The binder covered a largely β-strand surface of a KTSC domain-containing protein from Thermodesulfobacteriota, together with adjoining loops and the C-terminal end of the chain. It was an antibody Fv, numbered here sequentially along each chain, with its residues marked VH or VL. All structures and effects on binding were computed, not measured.

Target: MRKYANFHGNSGVSEFLPAEDSITVQFKDDDKLYVYSYAITGKQHVDLMKSFAAAGRGLSTYIAKNKSMLKFSIEF

Starting design: VH: EVQLVQSGAEVKKPGESLKISCKGSGYTDTYYSDGWVRQMPGKGLEWMGIIFASIGYLRYSPSFQGQVTISADKSISTAYLQWSSLKASDTAMYYCARNIKRQGEPPKEIWGQGTMVTVSS VL: DIQMTQSPSTLSASVGDRVTITCRASQSISNSLAWYQQRPGKAPKLLIYKASSLQSGVPSRFSGSGSGTEFTLTISSLQPDDFATYYCQHNGFSSYPHTFGQGTKVEIK

Predicted starting complex, target first:
Amino acid sequence: MRKYANFHGNSGVSEFLPAEDSITVQFKDDDKLYVYSYAITGKQHVDLMKSFAAAGRGLSTYIAKNKSMLKFSIEF
Amino acid sequence: EVQLVQSGAEVKKPGESLKISCKGSGYTDTYYSDGWVRQMPGKGLEWMGIIFASIGYLRYSPSFQGQVTISADKSISTAYLQWSSLKASDTAMYYCARNIKRQGEPPKEIWGQGTMVTVSS
Amino acid sequence: DIQMTQSPSTLSASVGDRVTITCRASQSISNSLAWYQQRPGKAPKLLIYKASSLQSGVPSRFSGSGSGTEFTLTISSLQPDDFATYYCQHNGFSSYPHTFGQGTKVEIK
Repeated sequence: MRKYANFHGNSGVSEFLPAEDSITVQFKDDDKLYVYSYAITGKQHVDLMKSFAAAGRGLSTYIAKNKSMLKFSIEF
Repeated sequence: EVQLVQSGAEVKKPGESLKISCKGSGYTDTYYSDGWVRQMPGKGLEWMGIIFASIGYLRYSPSFQGQVTISADKSISTAYLQWSSLKASDTAMYYCARNIKRQGEPPKEIWGQGTMVTVSS
Repeated sequence: DIQMTQSPSTLSASVGDRVTITCRASQSISNSLAWYQQRPGKAPKLLIYKASSLQSGVPSRFSGSGSGTEFTLTISSLQPDDFATYYCQHNGFSSYPHTFGQGTKVEIK
């Protein structure tokens, strides 16, 4: 897992882990891993999330705005 | 039937290397994790670590970090536990446990039958 | 590291008895706790996940309760197959290692 830079300081995302066809996200105060994948979530969503994660801003806002379309994520 | 089958019992000498395996069959799943558990003779369960190969996730217990290597080959649904130099204190039963999660389904956990590793002079 | 402490370490009981086993975490683990049964010579079997959810195929006489730091496994009416060792484990992804409790052996009285 990579630490999310959180340039705004108020993001609910703590860590992320990009992979070839997925991004895994861990939220603050949450015991789960959330896997967003090409197969389940969609390539466009996953690629945007990877871009936001690498930038250190916008990721939690993107997830919140698209929550209904991202409800198919796998959680562990 | 869905199964998790571990490699057979091993009798080794101190200093030898060993790689044991844990292979899933009866299903094709993309998202699963494999945990390894040690049980020394007459003792309790000890968590060794977890691998989630499809997302690149790997964690060790501090007690086992640097002592073993956990790896996987997802193309054959197999996890591995490996020692570069066995010690007599590695004598134990080793279990793997696979956790499978699919969207909208309850979690499923499968245990291998265990691999007995005996290390003695 | 989170320590998991079970009590009792050994428990003698008869068929039909109500059995209660407790597990305490050294810090809050919310509901990220599992209960396992292990019979001699067998792999562990998951009974309860997320503190209180019954695993598929597990008899309804098994139940789990608790959250935070204190958890309980209850067997409402002990059966011959229930003489085994029971373990709790925390397994949340926010804390490592995923420690097992030391175990509770349930023996025939």

Each mutant was made from, and compared with, the template, meaning the best design up to that point.

## Mutant 1

VH Y31H/S54T/I55V was combined with VL F93R. VH Y31 had packed against target V35, I74 and F76 and hydrogen-bonded to S37, VH S54 had grazed A19, and VH I55 had rested on T24 and V35. VL F93 had covered target L33 and F76, its backbone bonding to Q26 and D31.

Under these mutations, predicted affinity fell steeply, and no reliable pose emerged. Lost hydrophobic packing was a plausible cause, though no single mutation could be blamed.

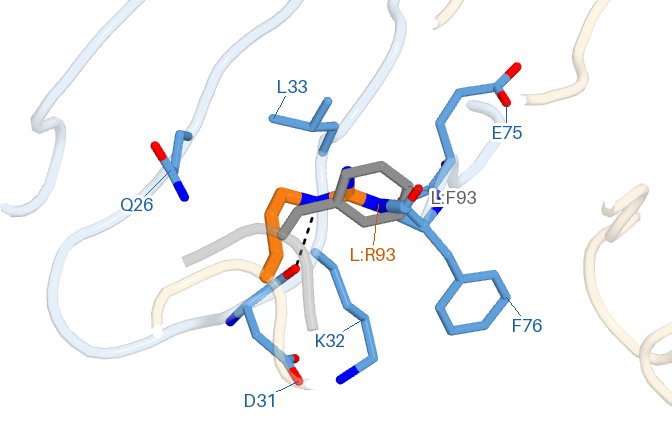
VL F93R near target Q26, D31, L33 and F76, with the old side chain gray, the new one orange and target residues blue. These views use one predicted model apiece and draw its polar contacts as dashes; a bond that most other predictions lack is treated as absent in the text.

## Mutant 2

VH F52Y/Y57L was paired with VL S32P/G92L. In CDR-H2, VH F52 had lain against target F76, and VH Y57 against M1, L17 and L33. VL S32 had hydrogen-bonded to target D31, which VL G92 brushed.

Binding was evaluated for the set, which hurt it badly in the prediction and left the pose uncertain. Proline removed a hydrogen-bonding hydroxyl, but the other mutations may have mattered as much.

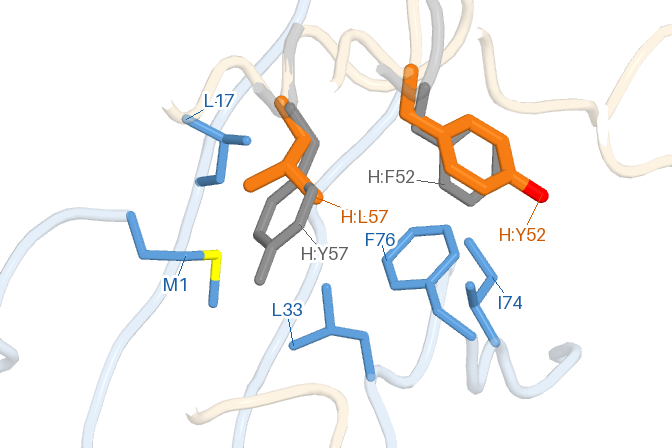
VH Y57L and F52Y with target M1, L17, L33, I74 and F76.

## Mutant 3

VH K101R altered a CDR-H3 lysine that had packed on target I74 and F76 and hydrogen-bonded to the backbone of E75.

This mutation was predicted to favor binding, and it entered the template. Arginine kept the same contacts, while VH Q103 lost its packing on target F72 and VL S94 its hydrogen bonds to D31. The contacts did not explain the gain, although the flat, charged guanidinium may have suited this strand better.

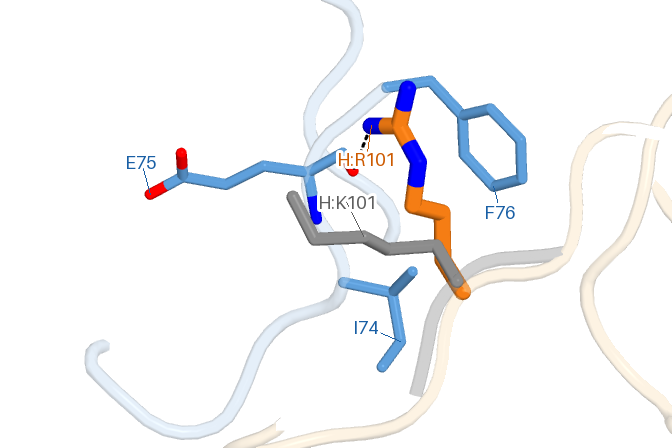
VH K101R beside target I74, E75 and F76.

## Mutant 4

VH Y57W enlarged the ring that had sat on target M1, L17 and L33.

Computed affinity moved sharply downward. Tryptophan retained target M1 and L33 but lost L17, and a regained hydrogen bond from VL S94 to D31 did not compensate. The indole probably fitted this patch less well than tyrosine.

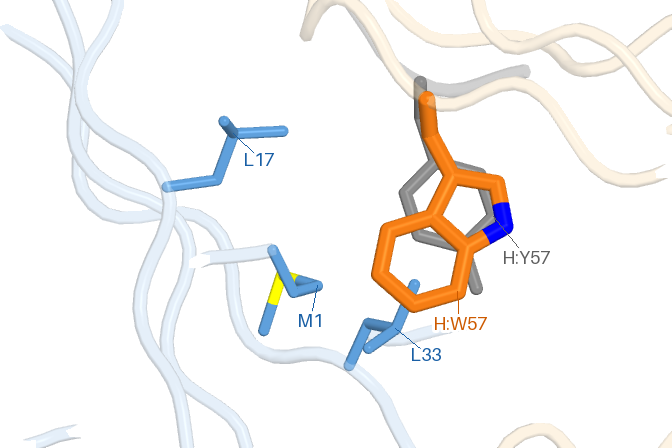
VH Y57W beside target M1, L17 and L33.

## Mutant 5

VH I55L exchanged the isoleucine on target T24 and V35 for its isomer.

Evaluation showed that this greatly hurt predicted binding, with no dependable pose. Since size and hydrophobicity hardly changed, the β-branched shape of isoleucine was probably what mattered against the sheet.

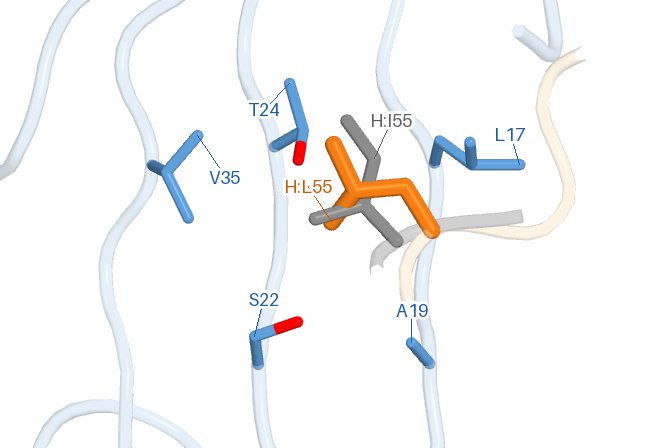
VH I55L with target L17, A19, S22, T24 and V35.

## Mutant 6

VH F52K/N99Q was joined by VL I29M/S32R. In the template, VH F52 packed on target V35 and F76, and VH N99 skimmed F76. VL I29 lay just within reach of target D31, the hydrogen-bond partner of VL S32.

The combination strongly disfavored modelled binding, and the complex could not be placed with confidence. A lysine charge on a hydrophobic patch was one suspect, untested on its own.

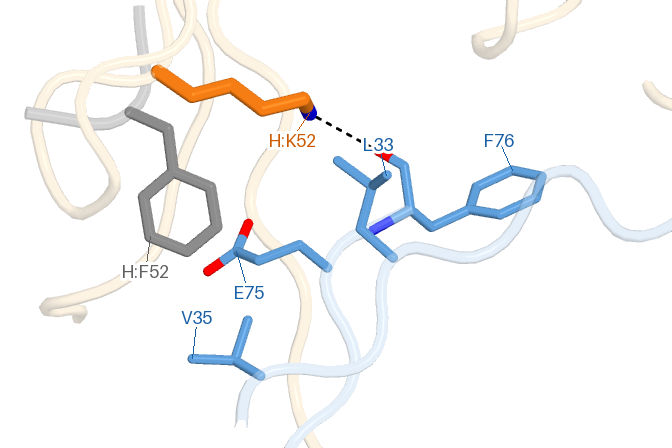
VH F52K with target L33, V35, E75 and F76.

## Mutant 7

VH R101E reversed the charge of the residue lying along target I74 and F76 and bonded to the E75 backbone.

Under this mutation, expected affinity dropped a long way, and no trustworthy pose remained. Glutamate cannot donate a side-chain hydrogen bond as lysine and arginine can, and it was probably repelled by target E75.

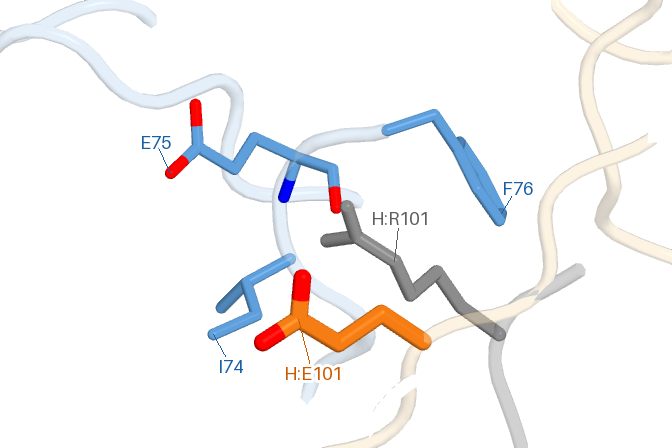
VH R101E beside target I74, E75 and F76.

## Mutant 8

VH I55Y came with VL I29N/S32K/K50Q. VH I55 had packed on target T24 and V35, and VL S32 had bonded to D31. VL I29 and VL K50 had made only glancing contact with target D31 and K32, respectively.

When binding was computed, the set hurt it severely and gave no convincing pose. A bulky ring at VH 55 could have been enough, given the leucine result, but its effect was not isolated.

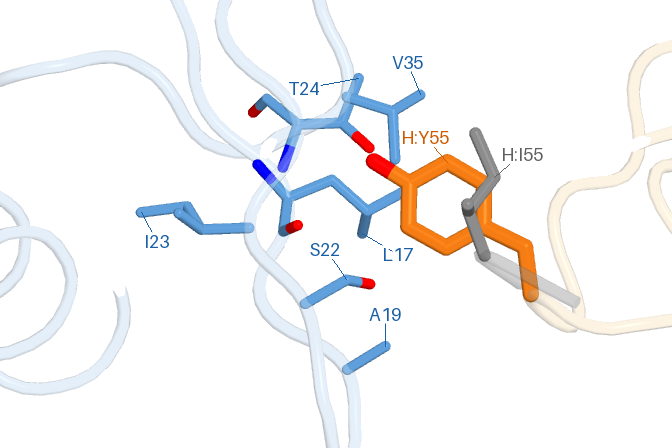
VH I55Y, laid onto the template's pose, with target L17, A19, S22, T24 and V35.

## Mutant 9

VH F52L put an aliphatic side chain in place of the ring on target V35 and F76.

The mutation favored predicted binding and was carried forward. Leucine kept target F76 and gave up V35, so added contact was not the explanation. A smaller hydrophobe may have let its neighbors settle more comfortably.

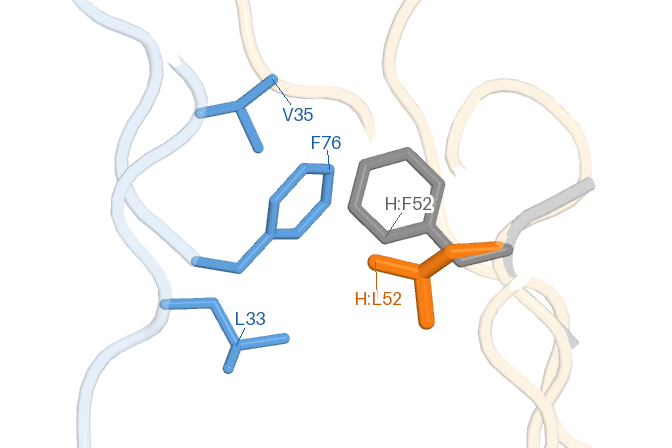
VH F52L beside target L33, V35 and F76.

## Mutant 10

VH S54N/Q103F was combined with VL I29V/F93Y. VH S54 had grazed target A19, VH Q103 had loosely met I40, F72, S73 and I74, and VL I29 had brushed D31. VL F93 had packed on target L33 and F76, with backbone bonds to Q26 and D31.

Modelled affinity moved upward, and the whole set joined the template. VH F103 now packed on target I40 and F72, VL Y93 preserved the phenylalanine's contacts, and VH N54 and VL V29 stayed peripheral. VH Y31 traded its hydrogen bond to target S37 for packing. The new hydrophobic contact at VH 103 was a plausible contributor, but the credit belonged to the set.

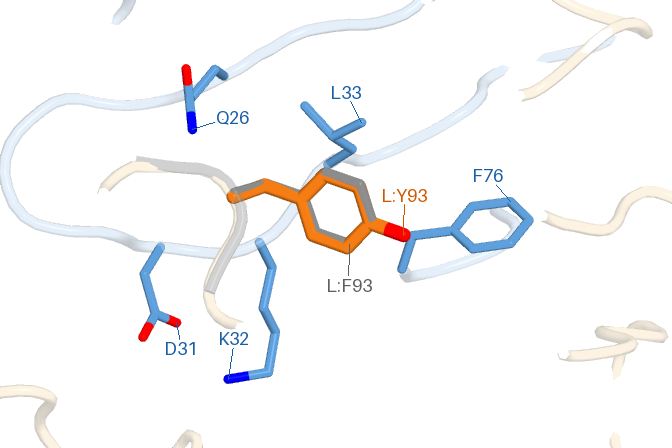
VL F93Y with target Q26, D31, K32, L33 and F76.

## Mutant 11

VH S33L/R101N/F103H accompanied the reversion VL Y93F. VH S33 had skimmed target F76, VH R101 had engaged I74, E75 and F76, and VH F103 had covered I40 and F72. VL Y93 had contacted target Q26, D31, L33 and F76.

On evaluation, these mutations hurt predicted binding heavily, leaving no credible pose. Earlier templates had accommodated VL F93, so suspicion fell on the VH mutations, particularly the loss of charge at 101.

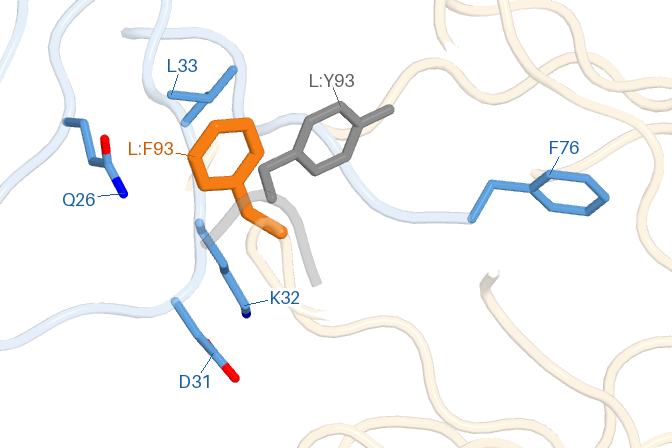
VL Y93F with target Q26, D31, K32, L33 and F76.

## Mutant 12

VH Y32E replaced a CDR-H1 tyrosine that had only lightly touched target F76.

This mutation strongly disfavored binding in the model. The pose shifted, and glutamate found no stable target contact. The ring may have supported the binder's loops, or an acid may have been unwelcome near the target's C-terminus.

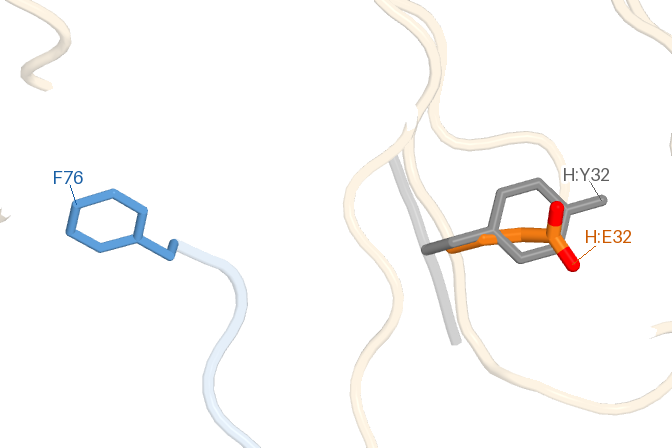
VH Y32E and target F76.

## Mutant 13

VH R59N removed an arginine at the fringe of target M1 and E15.

Predicted affinity moved far downward. Asparagine made no lasting contact with the target. So slight a lost contact hardly explained the drop, but longer-range attraction between the arginine and target E15 may have mattered.

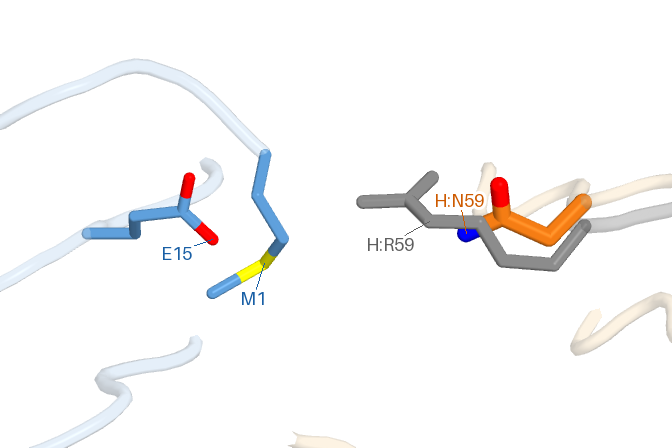
VH R59N with target M1 and E15.

## Mutant 14

VH Y32F took the hydroxyl off the tyrosine bordering target F76.

In the computed comparison this neither helped nor hurt binding appreciably, and the template kept tyrosine. Phenylalanine grazed target F76 in the same way. Together with the glutamate result, this suggested that the ring mattered and the hydroxyl was dispensable.

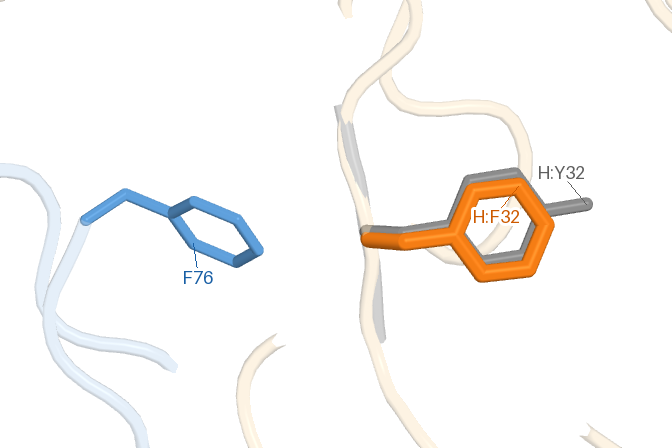
VH Y32F and target F76.

## Mutant 15

VL Y93G removed the CDR-L3 side chain on target L33 and F76, at a position whose backbone bonded to Q26 and D31.

The mutation was predicted to disfavor binding greatly. Glycine merely brushed target D31 and F76, and the backbone bonds vanished. VL S32 lost its hydrogen bond to target D31 and VL S94 its packing there, although VL S94 gained a bond to Q26. The ring probably both covered the patch and held the loop in place.

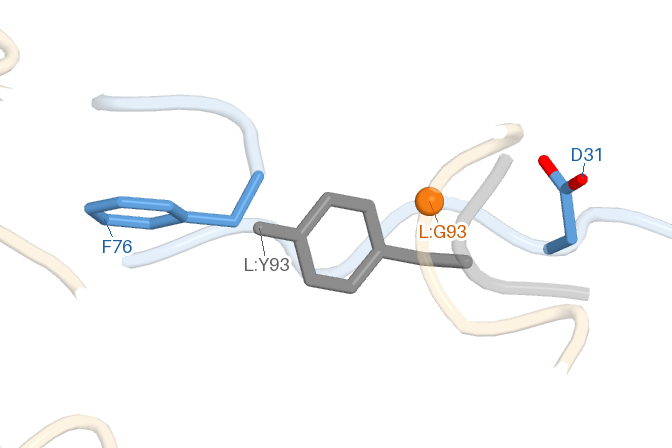
VL Y93G with target D31 and F76, the old binder laid onto the new pose.

## Mutant 16

VH Y31M/L52I was paired with VL V29K/Y93L. VH Y31 had packed on target V35, S37, I74 and F76, and VH L52 on F76. VL V29 had grazed target D31, while VL Y93 had contacted Q26, D31, L33 and F76.

Under these mutations, expected affinity moved downward. VH M31 kept only target I74 and F76, VH I52 still met F76, and VL K29 had no steady contact. VL L93 lost the bond to target Q26 but kept its other contacts, and VL S30 gained a hydrogen bond to D31. Replacing the tyrosines may have thinned the interface, though the causes could not be separated.

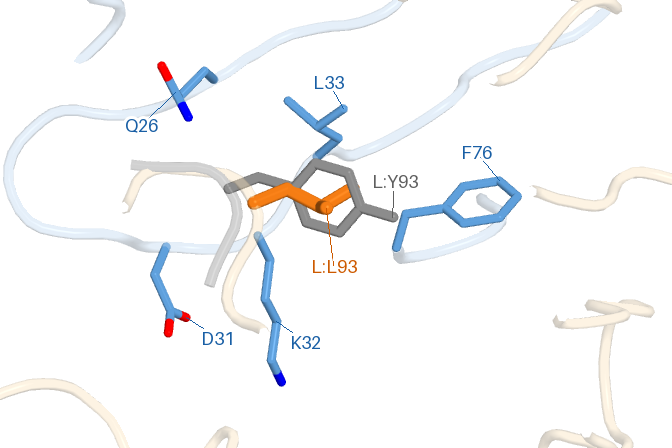
VL Y93L with target Q26, D31, K32, L33 and F76.

## What the predictions favored

The best design was mutant 10, carrying VH F52L/S54N/K101R/Q103F and VL I29V/F93Y. Its predicted binding was far better than at the start, and its interface was modelled with confidence.

Final design: VH: EVQLVQSGAEVKKPGESLKISCKGSGYTDTYYSDGWVRQMPGKGLEWMGIILANIGYLRYSPSFQGQVTISADKSISTAYLQWSSLKASDTAMYYCARNIRRFGEPPKEIWGQGTMVTVSS VL: DIQMTQSPSTLSASVGDRVTITCRASQSVSNSLAWYQQRPGKAPKLLIYKASSLQSGVPSRFSGSGSGTEFTLTISSLQPDDFATYYCQHNGYSSYPHTFGQGTKVEIK

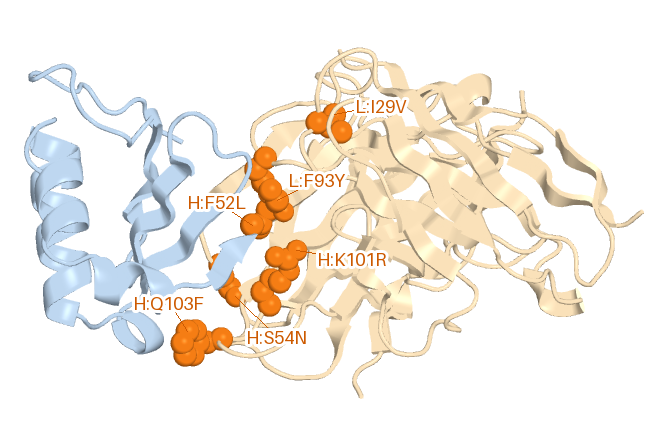
The final complex, with the target pale blue, the binder pale orange and side chains that differ from the start as orange spheres.

The predictions favored hydrophobic cover around target F76, supplied by tyrosine at VH 31, leucine at VH 52, arginine at VH 101 and an aromatic ring at VL 93. VH 101 appeared to need a long, positive side chain that could also bond to the target E75 backbone. The sheet was best matched by isoleucine at VH 55, on target T24 and V35, and tyrosine at VH 57, on M1, L17 and L33. Phenylalanine at VH 103 covered target I40 and F72, though it was never tested alone. At the polar edge, the VL 93 backbone bonded to target Q26 and D31, and VL S32 to D31.

Despite their faint contacts, a ring at VH 32 and arginine at VH 59 were also favored. The predictions argued against acids at VH 32 or 101, glycine at VL 93, and even the seemingly mild VH I55L and VH Y57W.